Antibody Fv mutants against a DnaJ family protein

The target was a molecular chaperone DnaJ family protein from the Rhizobium/Agrobacterium group.

Target sequence: MDLQRRKLKVLEAKAFETLDLSPDATPEEIRSRYKQRLKMHHPDANHGERNSEDELRASIDAHKILKLNGFC

Starting Fv, numbered sequentially along each chain: VH: DVQLVESGGGLVQPGGSRKLSCAASGFTFSDHFMHWVRQAPEMGLEWVAYILPDIDYTYYGDTVKGRFTISRDNPKNTLFLQMTSLRSEDTAMYYCARDADFLSSSDYPLDYWGQGTSVTVSS VL: NIMLTQSPSSLAVSAGERVTMSCKSTQSLYSSSYKKNRLAWYQQKPGQSPKLLIYWASNRHSGVPDRFTGSGSGTDFTLTINSVQPEDLAVYYCHQLWEPQTFGGGTKLEIK

All structures and outcomes here were predicted by a model, not measured at the bench.

The first mutant changed light-chain Y to I at position 34 and R to D at position 38. Both original residues lay against target R57, and the tyrosine hydrogen-bonded to target D61 and nearby backbone. It ranked lower than the starting baseline. The model could not place it reliably; isoleucine's inability to make those hydrogen bonds may have contributed.

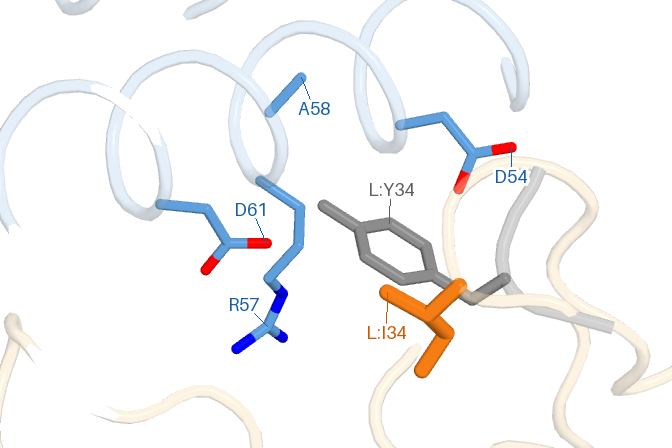
Light-chain Y to I at position 34, overlaid near target R57 and D61, with the old side chain gray, the new orange and target residues blue. In every panel, a dashed line is a polar contact in that particular model; the discussion ignores those that don't recur across predictions.

Next came heavy-chain Y to F at position 57, which touched target L38 and H42, and light-chain E to F at position 99, which touched target P43 and E53. Predicted affinity held about level, and the baseline stayed. Heavy-chain F57 met target K35, L38 and K39. Light-chain F99 kept the hydrogen bond to target E53, presumably because the backbone supplied it.

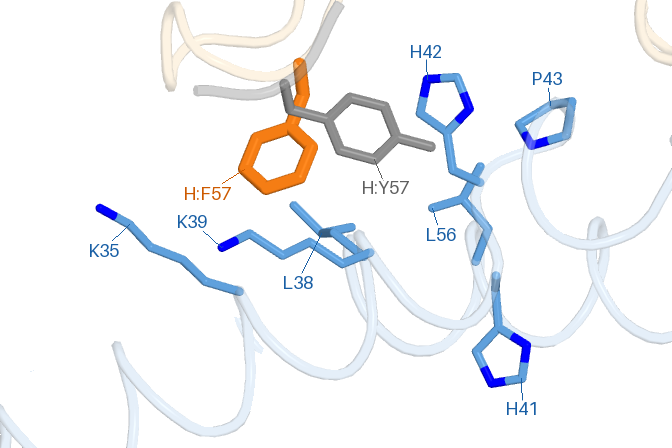
Heavy-chain Y to F at position 57, with target K35, L38 and K39.

Heavy-chain D to N at position 54 was paired with Y to W at position 57. The aspartate had salt-bridged target K35, while the tyrosine rested on target L38 and H42. The mutant ranked far lower, and no dependable complex emerged. Lost charge, an oversized ring or both could have been responsible.

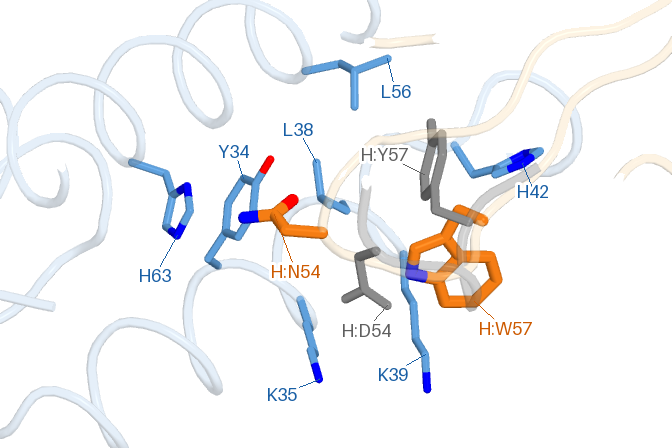
Heavy-chain D to N at position 54 and Y to W at position 57, overlaid near target K35 and L38.

In the light chain, Y to E at position 30, previously without stable contact, accompanied E to P at position 99, beside target P43 and E53. The ranking hardly moved, leaving the baseline in place. The new glutamate grazed target R50, and proline kept both neighbors but lost the backbone hydrogen bond. Gains elsewhere, including a heavy-chain D99 salt bridge to target R57, may have compensated.

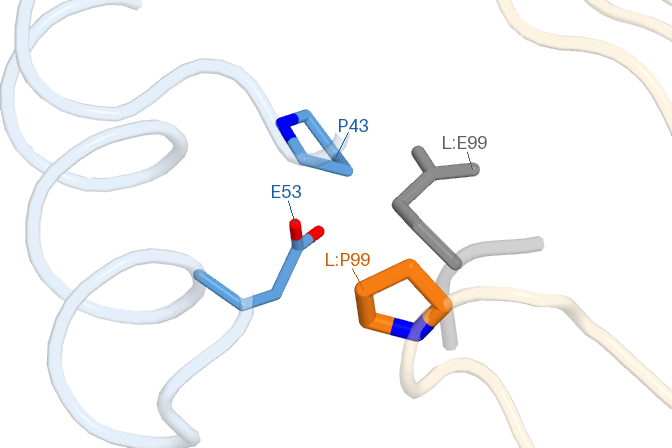
Light-chain E to P at position 99, with target P43 and E53.

Two heavy-chain replacements followed: F to M at position 33, which leaned on target I60, and D to G at position 107, which had no regular partner. Predicted affinity increased, and this became the baseline. Methionine only brushed target R57, but heavy-chain D99 salt-bridged that arginine, heavy-chain L52 reached target I60, and heavy-chain D31 gained a backbone hydrogen bond to target K64. The benefit seemed indirect.

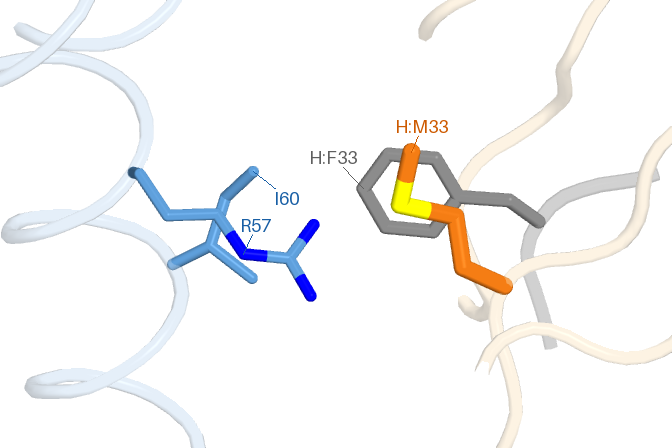
Heavy-chain F to M at position 33, with target R57 and I60.

Heavy-chain D to R at position 31 was tried with light-chain S to I at position 31. The old residues hydrogen-bonded to target K64 and D54, respectively. By the model, this mutant was far less likely to bind. Its placement was uncertain, but target lysines may have repelled the arginine, and isoleucine offered no hydroxyl.

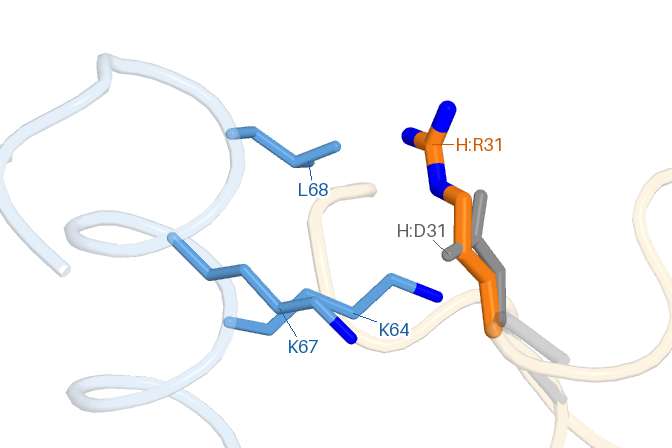
Heavy-chain D to R at position 31, overlaid near target K64 and K67.

Another mutant combined heavy-chain S to G at position 106 with light-chain P to L at position 100. Neither old residue consistently touched the target. It ranked far higher and was carried forward. Glycine skimmed target R57 and D61, while leucine found no lasting partner. New hydrogen bonds joined heavy-chain Y57 to the target L38 backbone and light-chain S28 to target R50, although heavy-chain D31 and F102 lost contacts. Added flexibility perhaps let the loops settle better.

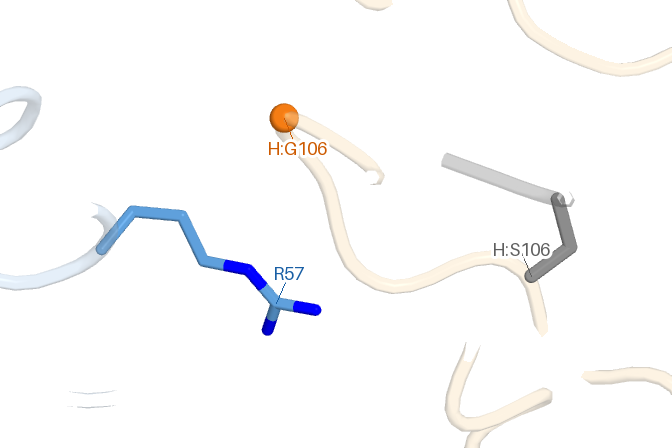
Heavy-chain S to G at position 106, overlaid near target R57.

Light-chain S to D at position 28 came with W to N at position 98. The serine's backbone had bonded to target R50, and the tryptophan covered target R50, E53 and D54. Predicted affinity decreased. Only faint contacts remained, aspartate with target R50 and asparagine with target E53, and neighboring hydrogen bonds disappeared. A small amide probably could not replace the broad ring.

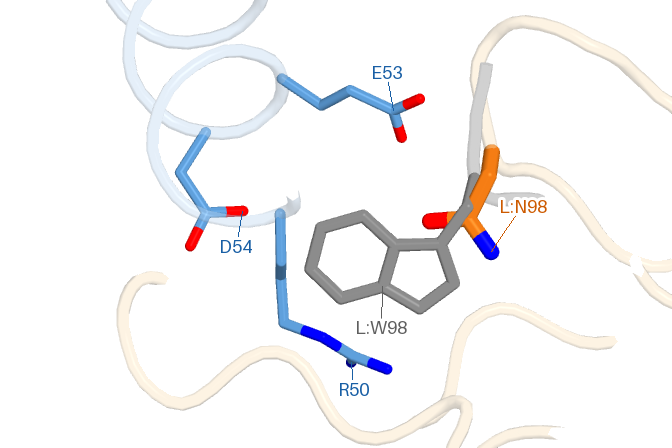
Light-chain W to N at position 98, with target R50, E53 and D54.

The heavy chain then received Y to F at position 57, against target L38, H42 and L56, and Y to M at position 59, against target P43 and D44. This pair ranked lower. Phenylalanine retained the packing but not the hydrogen bond to target L38, methionine touched target H42 and P43, and heavy-chain T58 lost its backbone bond to target H42. The ring at position 59 may have braced this loop.

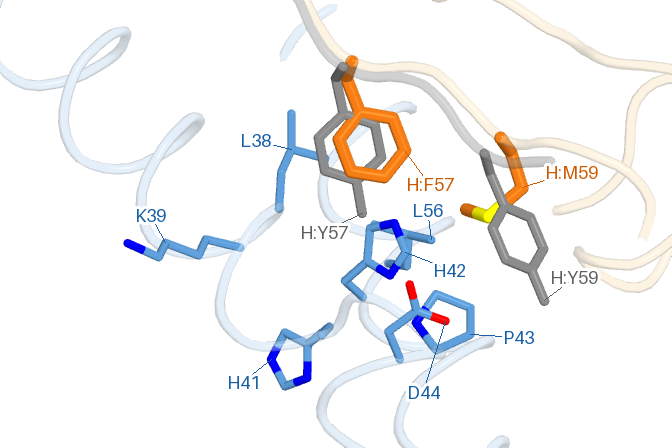
Heavy-chain Y to F at position 57 and Y to M at position 59, with target L38, H42 and P43.

The same heavy-chain tyrosines, lying over target L38, H42 and P43, were changed from Y to T at position 57 and Y to V at position 59. Predicted affinity decreased sharply. Threonine scarcely reached target L38 and H42, valine met target H42 and P43, and heavy-chain D54 and I55 lost contacts. Short, branched side chains likely left this surface underfilled.

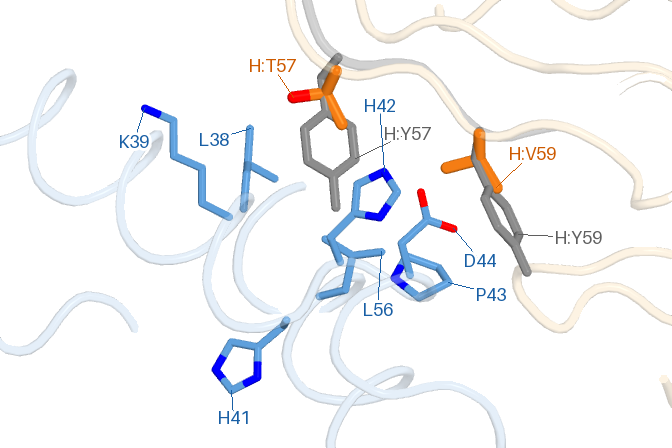
Heavy-chain Y to T at position 57 and Y to V at position 59, with target L38, H42 and P43.

Heavy-chain Y to L at position 57, facing target L38, H42 and L56, joined S to D at position 105, which grazed target D61. The model judged binding far less likely. Leucine kept target L38 and H42 but lost L56 and the hydrogen bond, while aspartate made no stable contact. Shorter reach or repulsion from target D61 could explain the drop.

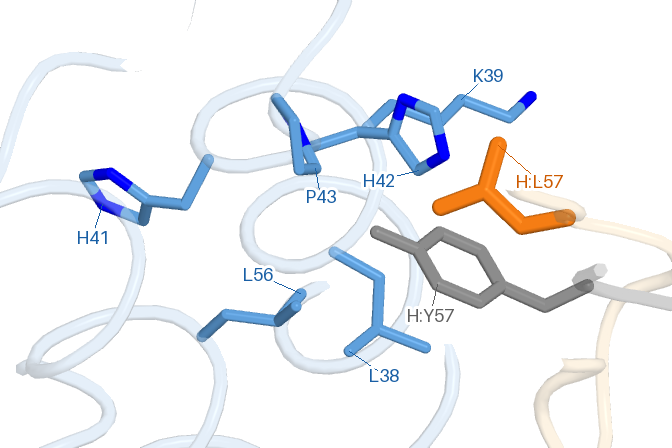
Heavy-chain Y to L at position 57, with target L38, H42 and L56.

The next replacements were heavy-chain D to E at position 54, by now salt-bridged to target K67, and light-chain E to F at position 99, against target P43, E53 and L56. The result ranked far lower. The bridge survived and phenylalanine added target G48 and S52, so local contacts did not explain it. Contacts lost by heavy-chain Y57 and Y59 and light-chain W98 suggested a wider shift.

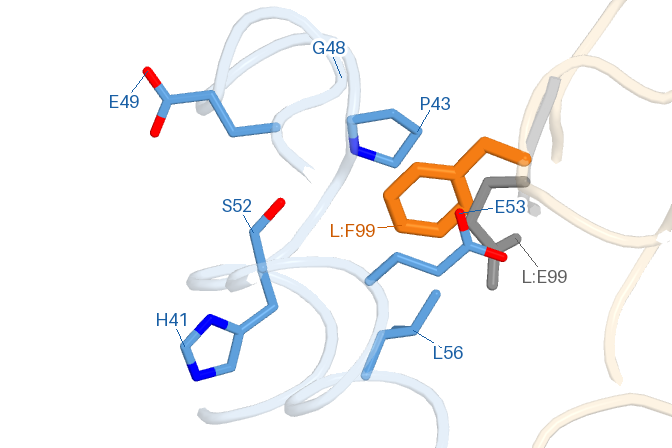
Light-chain E to F at position 99, with target P43, G48, S52 and E53.

Heavy-chain F to Y at position 102 was combined with light-chain S to Y at position 31. The phenylalanine had brushed target R57, D61 and K64, and the serine hydrogen-bonded to target D54. A large decrease in predicted affinity followed. Heavy-chain Y102 grazed target K64. Light-chain Y31 pressed on target D54, which lost its bonds to light-chain positions 31 and 33, possibly through crowding.

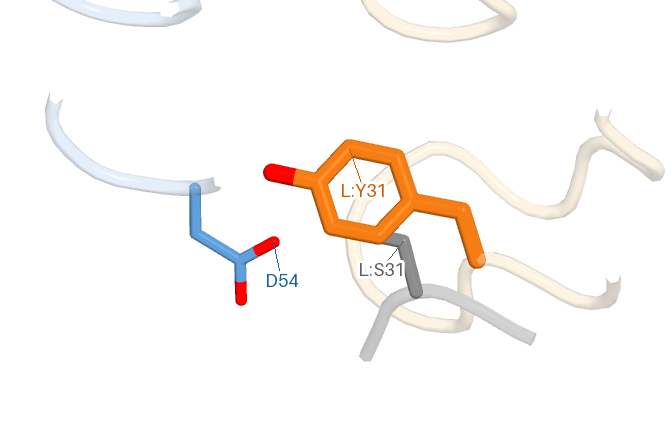
Light-chain S to Y at position 31, with target D54.

Heavy-chain Y to F at position 57, on the target L38 patch, returned alongside light-chain Y to K at position 34, which contacted target R57, A58 and D61. Modelled binding was about as likely as before, so the baseline stood. Phenylalanine added target P43, and lysine salt-bridged target D61, plausibly offsetting the lost hydrogen bonds.

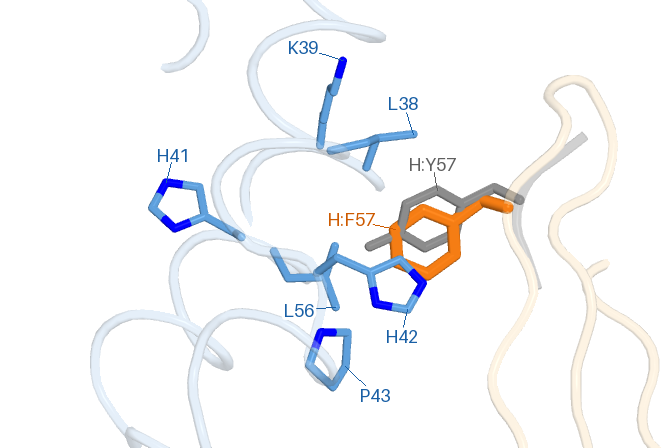
Heavy-chain Y to F at position 57, with target L38 and P43.

Heavy-chain Y to F at position 57, on that same patch, was also paired with light-chain S to Y at position 33, which hydrogen-bonded to target D54. The mutant ranked higher and became the baseline. Phenylalanine covered target L38, H42, P43 and L56, while the new tyrosine lay across target D54 and A58. Broader packing may have helped, though neither replacement was tested alone.

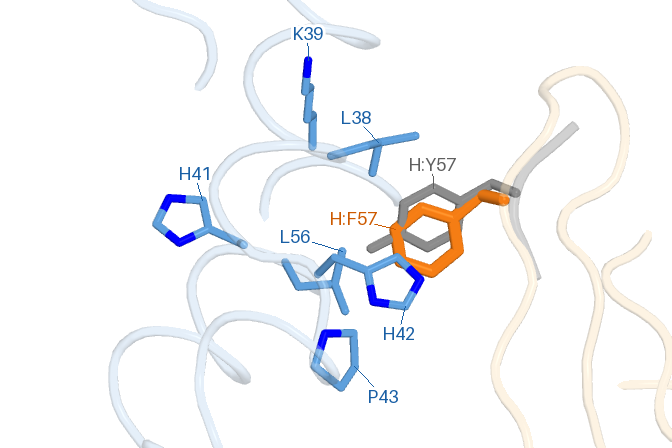
Heavy-chain Y to F at position 57, with target L38, H42, P43 and L56.

This was the best design overall, ranking far higher than the start: VH: DVQLVESGGGLVQPGGSRKLSCAASGFTFSDHMMHWVRQAPEMGLEWVAYILPDIDFTYYGDTVKGRFTISRDNPKNTLFLQMTSLRSEDTAMYYCARDADFLSSGGYPLDYWGQGTSVTVSS VL: NIMLTQSPSSLAVSAGERVTMSCKSTQSLYSSYYKKNRLAWYQQKPGQSPKLLIYWASNRHSGVPDRFTGSGSGTDFTLTINSVQPEDLAVYYCHQLWELQTFGGGTKLEIK

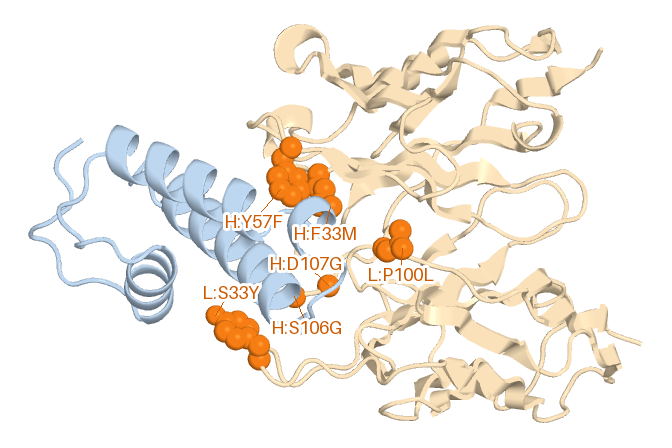
The final complex, target pale blue and binder pale orange, with side chains changed from the start as orange spheres.

The design carried heavy-chain M33, F57, G106 and G107 and light-chain Y33 and L100. Because replacements came in pairs, individual preferences remained inferences.

The predictions favored F or Y at heavy-chain position 57 and Y at 59 over target L38, H42 and P43, flanked by hydrophobic heavy-chain L52 and I55. Complementary charges surrounded them: heavy-chain D54, D101 and K65 met target K67, K64 and D44, respectively. In the light chain, they favored small, polar S31 and aromatic Y33 at target D54, broad W98 across target R50 and E53, and a hydrogen-bond donor or positive charge at position 34 for target D61. Glycines in the third heavy-chain loop also appeared useful despite little direct contact.

The model disfavored mutants with tryptophan or nonaromatic residues at heavy-chain position 57, no ring at 59, or replacements of heavy-chain D31 or D54, as well as those that enlarged light-chain S31 or shrank light-chain W98.